User: A histidine sits among the hydrophobic side chains on a helical face of my target, the GTP-binding protein EngB from Bacteroidota. I have a 72-residue minibinder for that face.

Target: MVQREKTQKAILAIHNLIIRARMLVFDFSKEQMFELLDEIEYLPALILIEEDETILFENYLKSVCEKYKFTDILRRYYASNG

Starting binder: MSRRERKRRLKRVIMRDLDVFLSLMLIKAIKNGDPDEIDRVRRRKRRLKRFFDEVLDNPDDPDFFRRFRRRR

Structure prediction before any mutation:
């Protein structure tokens, strides 16, 4: 799989994640929001790194999505048959 | 559209997404009347802007991403 296709897939997943996270802003405590911000802020940095970091990105994305129950984001990410 | 142009455009989408998210956090902090929360959000917005400005200027620099990762 070429690096650009992995990057595009990852960026779309991050976009969808941030859109979902916006819906939580006023329901979460400030501590929860800063924790969520830390988690979603780190993901873009991972996708700009060499292919070996793709596994780290996927593990971290899975962890975040399971924690906040954003399971549809994971399903879409892995359903890409490029 | 070239691969580099597509990657740059997608990075801008994520930067915009995070900026909107942080702006909502700022609105919440102001409504709470919490000066510490407001300051924390403002600091995070500045740090995020610096990160993406550097990414856009140096898209393939791996040392840049090591600095960002180390805050963890």
């Amino acid at each position: 799989m070429v690096q650009r296709e992995k990057t595009q897939k990852a960026i779309l997943a991050i976009h969808n994640l941030i859109i979902r996270a916006r819906m939580l802003v006023f329901d979460f405590s400030k501590e929860q929001m800063f924790e969520l911000l830390d988690e979603i802020e780190y993901l873009p940095a991972l996708i700009l790194i060499e292919e070996d970091e793709t596994i780290l990105f996927e593990n971290y994305l899975k962890s975040v999505c399971e924690k906040y129950k954003f399971t549809d984001i994971l399903r879409r990410y892995y359903a890409s048959n490029g | 559209m070239s691969r580099r142009e597509r990657k740059r455009r997608l990075k801008r989408v994520i930067m915009r997404d995070l900026d909107v998210f942080l702006s909502l956090m700022l609105i919440k902090a102001i409504k709470n009347g919490d000066p510490d929360e407001i300051d924390r959000v403002r600091r995070r917005k500045r740090r995020l802007k610096r990160f993406f400005d550097e990414v856009l200027d140096n898209p393939d620099d791996p040392d840049f991403f090591r600095r960002f990762r180390r805050r963890r």

How should I read the effects of edits?

Model: Every structure and outcome here comes from computation, and none is measured.

User: Is predicted binding worse or better with D17K+E37H+R44W?

Model: Far worse, so the starting design remains the current lead. Its Asp17 pairs with target His15 and Arg22, its Glu37 touches target Lys30, and its Arg44 forms salt bridges with target Asp38 and Glu41. The variant cannot be placed reliably. Lost charge pairing is a plausible cause.

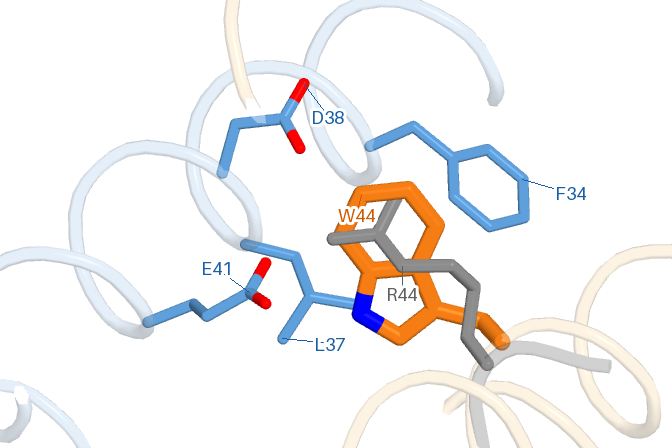
R44W near target Leu37, Asp38 and Glu41, with the old side chain gray, the new one orange and target residues blue. Each close-up shows one of several predicted models, with close polar atoms joined by dashes; the discussion ignores those that don't recur across predictions.

User: What does F21L+P59V do to affinity?

Model: It raises predicted affinity, and this variant becomes the current lead. In the binder's first helix, Phe21 reaches across a broad patch including target Met33, Leu37 and Ile40, while Leu21 keeps only target Ala21 and Arg22. Binder Val59 grazes target Leu48 and Ile49, where proline has no stable contact. The smaller leucine may let the helices settle better, though neither edit is tested alone.

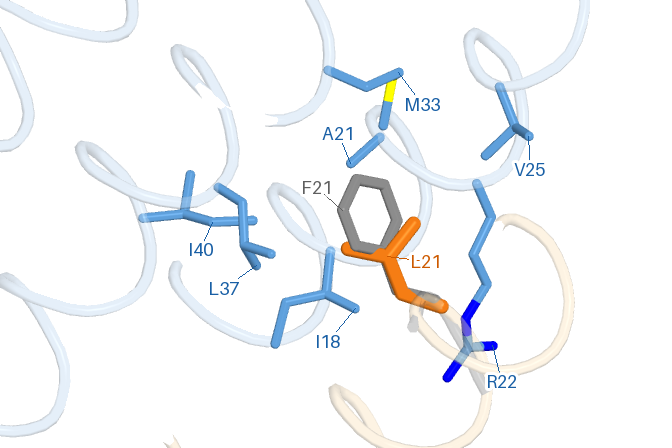
F21L beside target Ala21, Arg22, Met33, Leu37 and Ile40.

User: Can I order K7R+L48V without worrying about losing binding?

Model: Yes, binding is predicted to hold steady, and the current lead stays. Like the lysine, binder Arg7 pairs with target Glu51 and hydrogen-bonds to the backbone of target Leu48. Binder Val48 still meets target Glu41, so both edits seem to preserve existing roles.

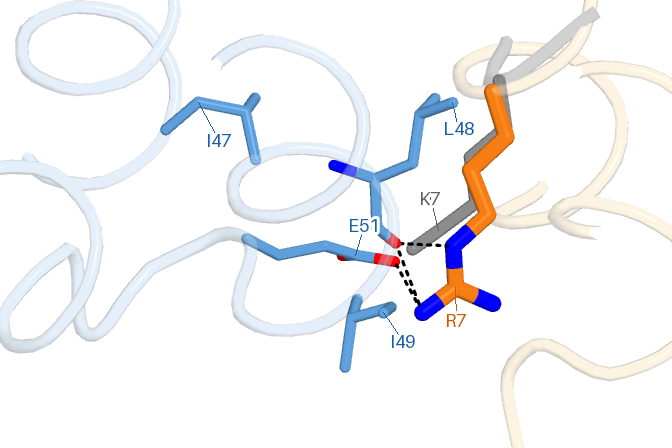
K7R beside target Leu48 and Glu51.

User: Is binding worse or better with M25V+E37K+R69I?

Model: Worse, as modelled. Binder Met25 reaches target Phe34 and Leu37, which the shorter valine misses. Binder Lys37 puts a positive charge beside target Lys30, while binder Ile69 keeps the arginine's contact with target Leu56. Lost reach and charge repulsion could both contribute.

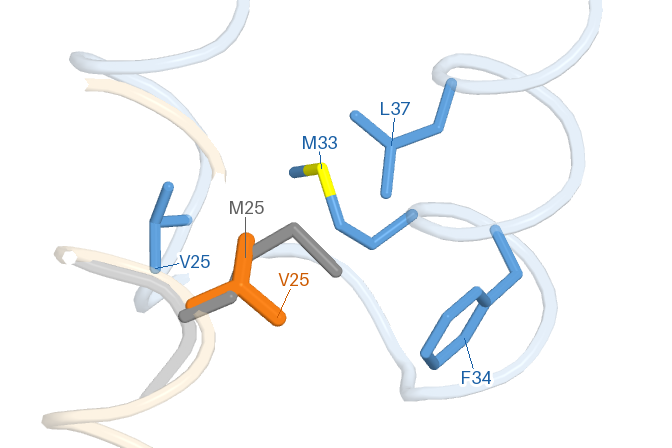
M25V among target Val25, Met33, Phe34 and Leu37.

User: What does K28R+V55M+F68V do to affinity?

Model: It lowers predicted affinity. Shrinking Phe68 in the binder's third helix gives up target Leu46, Ile49 and a backbone hydrogen bond with target Tyr42. Binder Met55 trades target Ile49 for Ala45, while binder Arg28 keeps the lysine's hydrogen bonds. Thinner hydrophobic cover may be the cost.

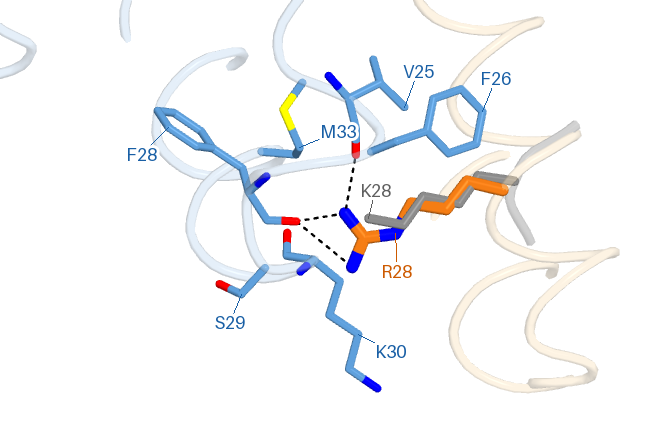
K28R beside target Val25, Phe26, Phe28 and Lys30.

User: Can I order D17G+E37D+R44A without losing binding?

Model: No, expect binding to drop. Binder Gly17 loses the hydrogen bond to target His15, and binder Ala44 loses the salt bridges to target Asp38 and Glu41. A new bridge from binder Asp37 to target Lys30 apparently cannot compensate. Glycine may also loosen the helix.

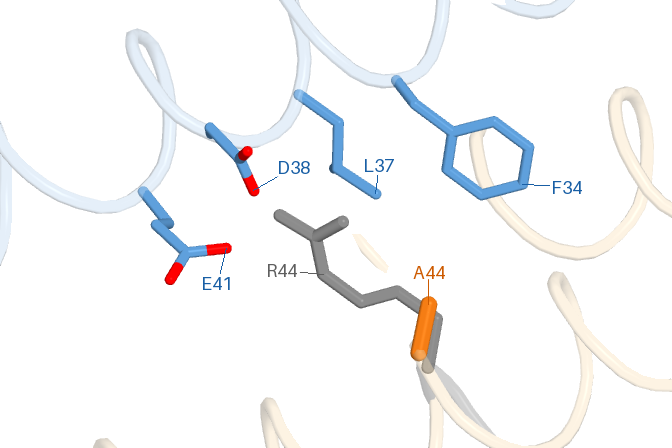
R44A facing target Phe34, Leu37, Asp38 and Glu41.

User: Does R6H+L21Q+V59A make binding worse or better?

Model: Worse, in the prediction. Binder His6 loses the arginine's salt bridge to target Glu51, and binder Ala59, like valine, only grazes the target. Binder Gln21 adds hydrogen bonds to the backbone of target Ala21 and Arg22, but these may not repay burying a polar group in hydrophobic surroundings.

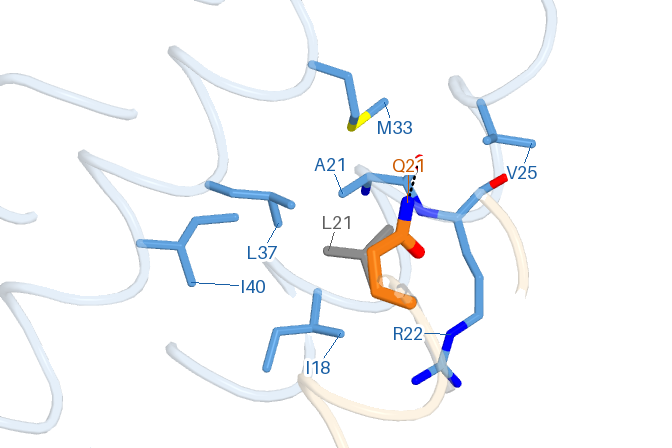
L21Q beside target Ala21, Arg22 and Leu37.

User: What does L10V+D17W+R40Y do to affinity?

Model: Nothing meaningful; predicted affinity holds and the current lead stays. Binder Trp17 loses the hydrogen bond to target His15 but lies against it and target Ile11 and Ile18. Binder Val10 lets go of target Thr7, and binder Tyr40 loses a salt bridge to target Glu31. Tryptophan's broad surface may offset these losses.

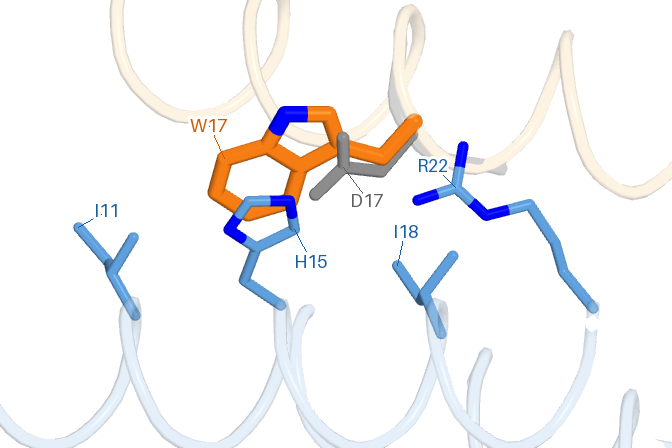
D17W beside target Ile11, His15, Ile18 and Arg22.

User: Can I order R6N+L21S+R72Y and keep binding?

Model: No, binding is predicted to fall. Binder Asn6 and Tyr72 give up salt bridges to target Glu51 and Glu39, respectively. Binder Ser21 replaces leucine's packing with hydrogen bonds to target Arg22 and the Ile18 backbone. As with glutamine, this suggests the position prefers a nonpolar residue, though both variants also remove binder Arg6.

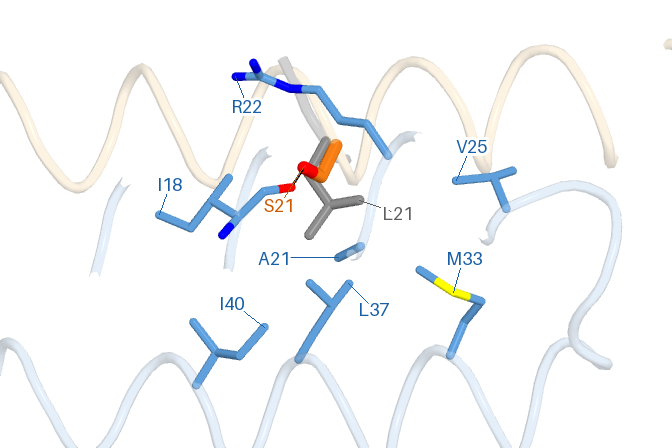
L21S beside target Ile18, Ala21 and Arg22.

User: Is binding worse or better with L22I+L24E+V41L?

Model: Better, as predicted, making this the current lead. In the binder's second helix, Leu41 rests against target Phe34, which valine hardly reaches. Binder Ile22 loses a faint contact with target Leu37, and binder Glu24 keeps target Val25 but leaves Arg22. The binder also shifts, its first helix gaining contacts at target Leu12 and His15 and losing others at target Leu48 and Glu51. The longer leucine or the new seating could explain the gain.

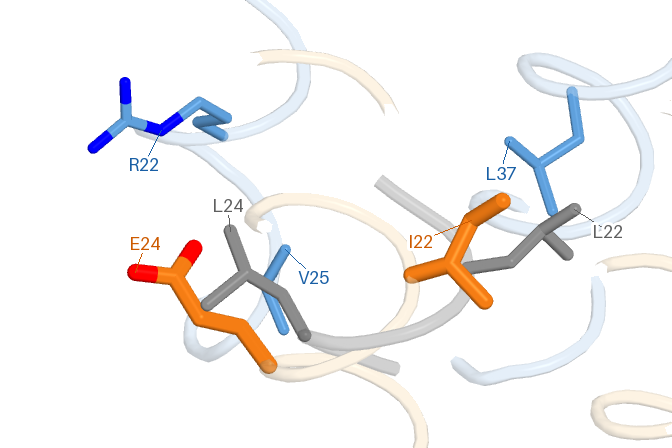
L24E+L22I near target Arg22, Val25 and Leu37.

User: What does D34P+L41Y+F65Y do to affinity?

Model: It sharply lowers predicted affinity. In the current lead, the binder's loop residue Asp34 pairs with target Lys30, its Leu41 meets target Phe34, and its Phe65 covers target Leu48, Ile49 and Glu51. The variant has no dependable bound structure, so contacts cannot show which edit is responsible.

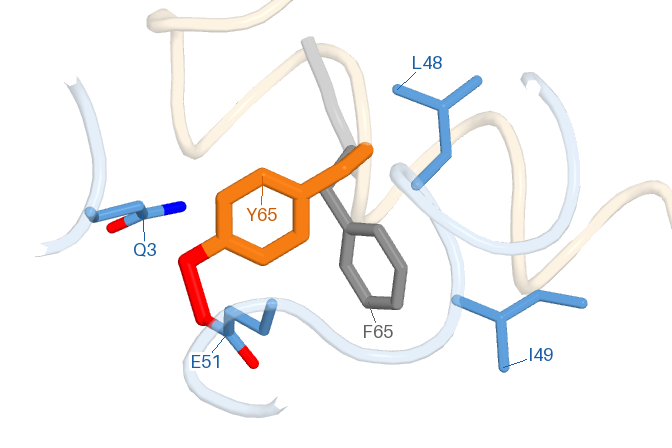
F65Y near target Leu48, Ile49 and Glu51.

User: Can I order K28R+E37G+R40H without worrying about binding?

Model: No, a large drop is predicted. Binder Gly37 loses the glutamate's contacts with target Lys30 and Phe34, and the binder shifts. Its Arg28 keeps the hydrogen bonds to the target backbone, and its His40 still meets target Phe34. Glycine, which also tends to weaken helices, is a reasonable suspect.

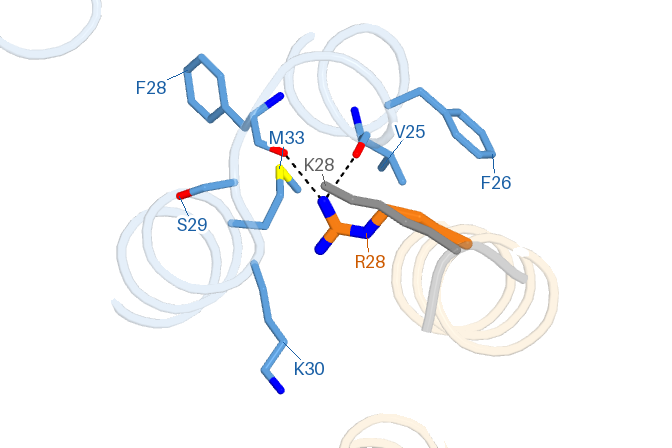
K28R near target Val25, Phe26, Phe28 and Lys30.

User: Is binding worse or better with L18Y+D34Q+E37Y?

Model: Predicted binding is worse. Binder Tyr18 extends beyond leucine's partner, target Ile18, to hydrogen-bond with the backbone of target Ile40 and Glu41. Binder Gln34 loses the salt bridge to target Lys30, while binder Tyr37 keeps the glutamate's neighbours. The binder moves, so the added bulk may displace it from a better fit.

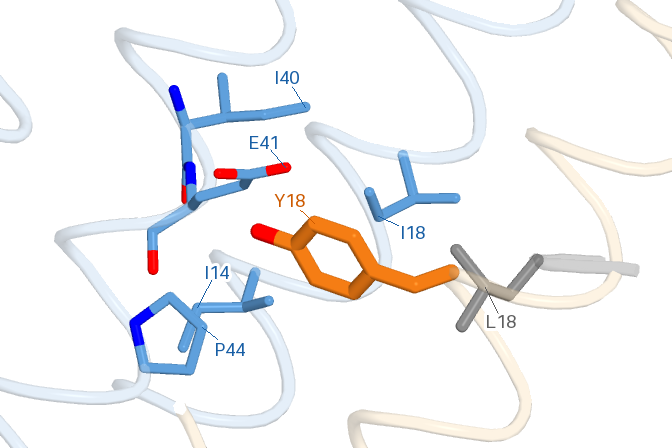
L18Y among target Ile18, Ile40, Glu41 and Pro44.

User: What does K31R+D60L+F65Y do to affinity?

Model: It raises predicted affinity, and this becomes the current lead. Binder Arg31 newly brushes target Phe26, binder Leu60 leaves target Arg4, and binder Tyr65 loses the phenylalanine's contacts around target Leu48. These changes don't explain the gain. It may arise elsewhere, as binder Leu48, Val55 and Val59 now meet target Leu37, Leu48 and Ile11, respectively. F65Y also appears in an earlier, much poorer variant, so a group's outcome need not apply to each edit.

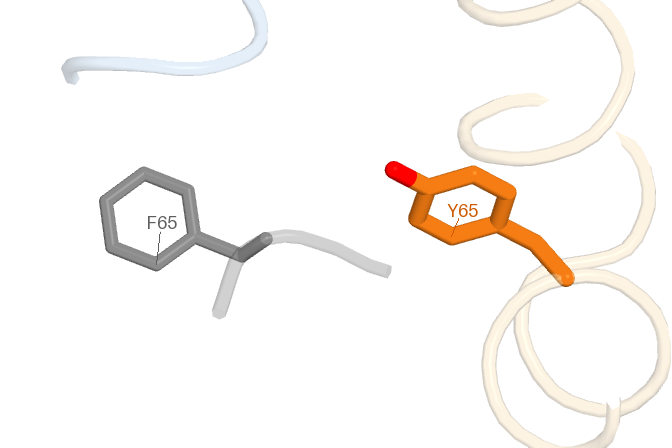
F65Y, with the old binder laid onto the new pose and no target residue near enough to draw.

User: Can I order L10D+K28R without losing binding?

Model: No, binding is expected to weaken. Binder Leu10 lies against target Leu12, whereas the aspartate sits by target Ile11 as the binder shifts and its Asp17 loses a salt bridge to target Arg22. Binder Arg28 retains the lysine's hydrogen bonds. Placing a charge on a hydrophobic patch seems the likelier problem.

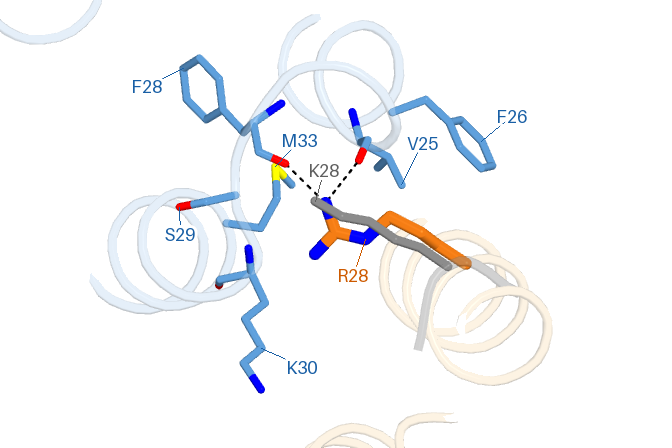
K28R alongside target Val25, Phe26, Phe28 and Lys30.

User: Is binding worse or better with K7R+V20A+K28R?

Model: Neither; predicted binding is about the same, and the current lead stays. Binder Ala20 still touches target Arg22, and binder Arg28 still bonds to the backbone of target Val25 and Phe28. Binder Arg7 approaches the like-charged target Arg4, perhaps offsetting a new salt bridge from binder Glu24 to target Arg22.

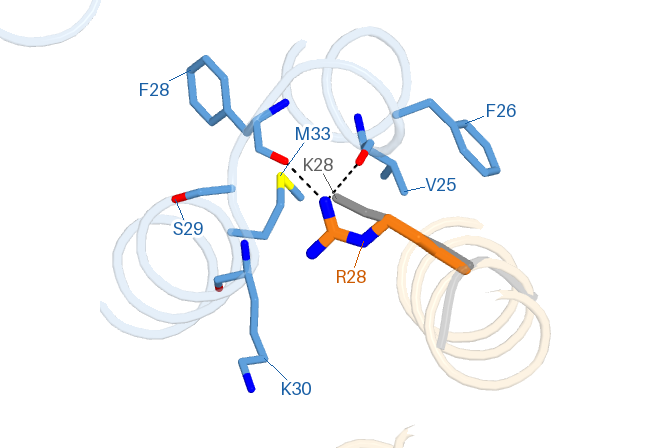
K28R next to target Val25, Phe26 and Phe28.

User: What does V20A+F52H do to affinity?

Model: It greatly lowers predicted affinity. Phe52, in the binder's second helix, nestles among target Ile14, Ile18, Ile40 and Pro44. The more polar histidine makes no lasting contact, binder Ala20 only skims target Arg22, and the binder shifts. Since V20A is tolerated in the previous variant, F52H is the likelier cause.

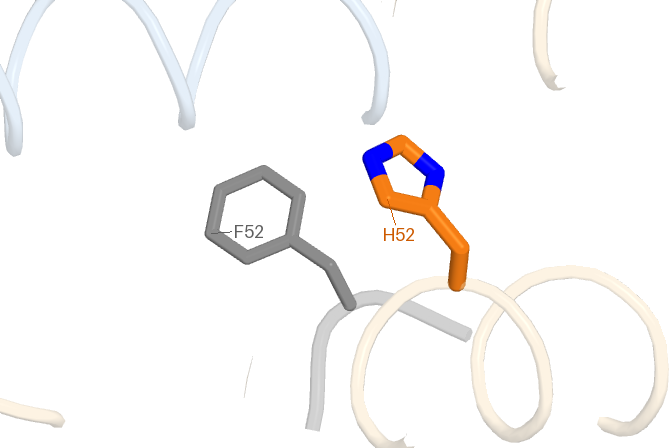
F52H, with the old binder laid onto the new pose and no target residue near enough to draw.

User: Can I order M25I+R40H+F52Y and keep binding?

Model: No, modelled binding drops. Binder Tyr52 fills the same pocket and adds a hydrogen bond to the backbone of target Ile40, and binder Ile25 keeps methionine's partners. Binder His40 loses target Phe34, and the bridge from binder Asp34 to target Lys30 disappears. Those losses, or the cost of burying a hydroxyl, may outweigh the new bond.

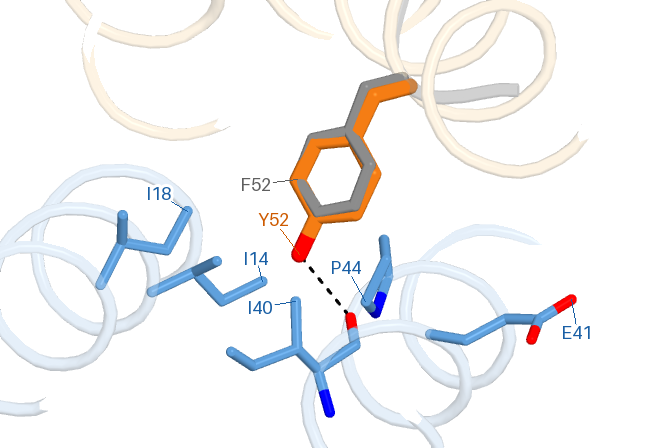
F52Y among target Ile14, Ile18, Ile40 and Pro44.

User: Which design comes out best, and what does this target want?

Model: The best carries F21L+P59V, L22I+L24E+V41L and K31R+D60L+F65Y. It is predicted to bind far better than the start, with a confidently modelled interface.

Final binder: MSRRERKRRLKRVIMRDLDVLISEMLIKAIRNGDPDEIDRLRRRKRRLKRFFDEVLDNVLDPDFYRRFRRRR

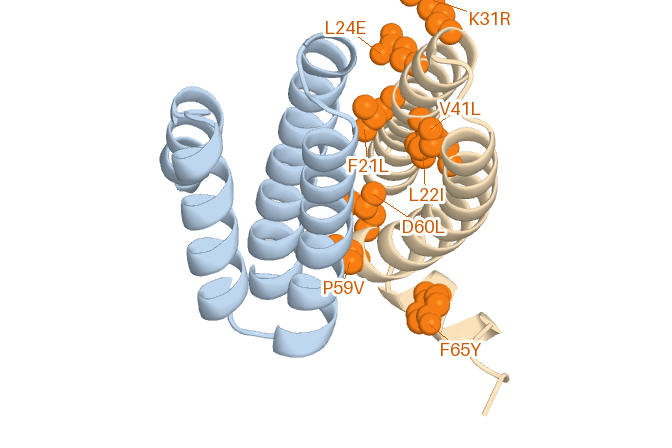
The final complex, with the target pale blue, the binder pale orange and side chains that differ from the start as orange spheres.

Model: The predictions favor a hydrophobic centre supplied by the binder's first and second helices. That means phenylalanine at binder position 52 for the pocket around target Ile18 and Ile40, leucines at binder positions 18 and 21, and the long binder Met25 reaching target Met33 and Leu37. Binder Leu10 and Leu41 extend the cover to target Leu12 and Phe34, respectively.

Around that centre, they favor matched polar partners: binder Asp17 with target His15 and Arg22, binder Asp34 with target Lys30, and binder Arg44 with target Asp38 and Glu41. Binder Lys28 bonds to the target backbone, with no evident advantage from arginine, while binder Glu37 and Arg40 rest against target Phe34.

They argue against polar replacements at binder positions 10, 21 and 52, glycine in the contacting helices, and removing the salt bridges at binder positions 34 and 44. Extra contacts or hydrogen bonds do not reliably improve predicted binding. Because the edits come in groups, each of these preferences remains an inference.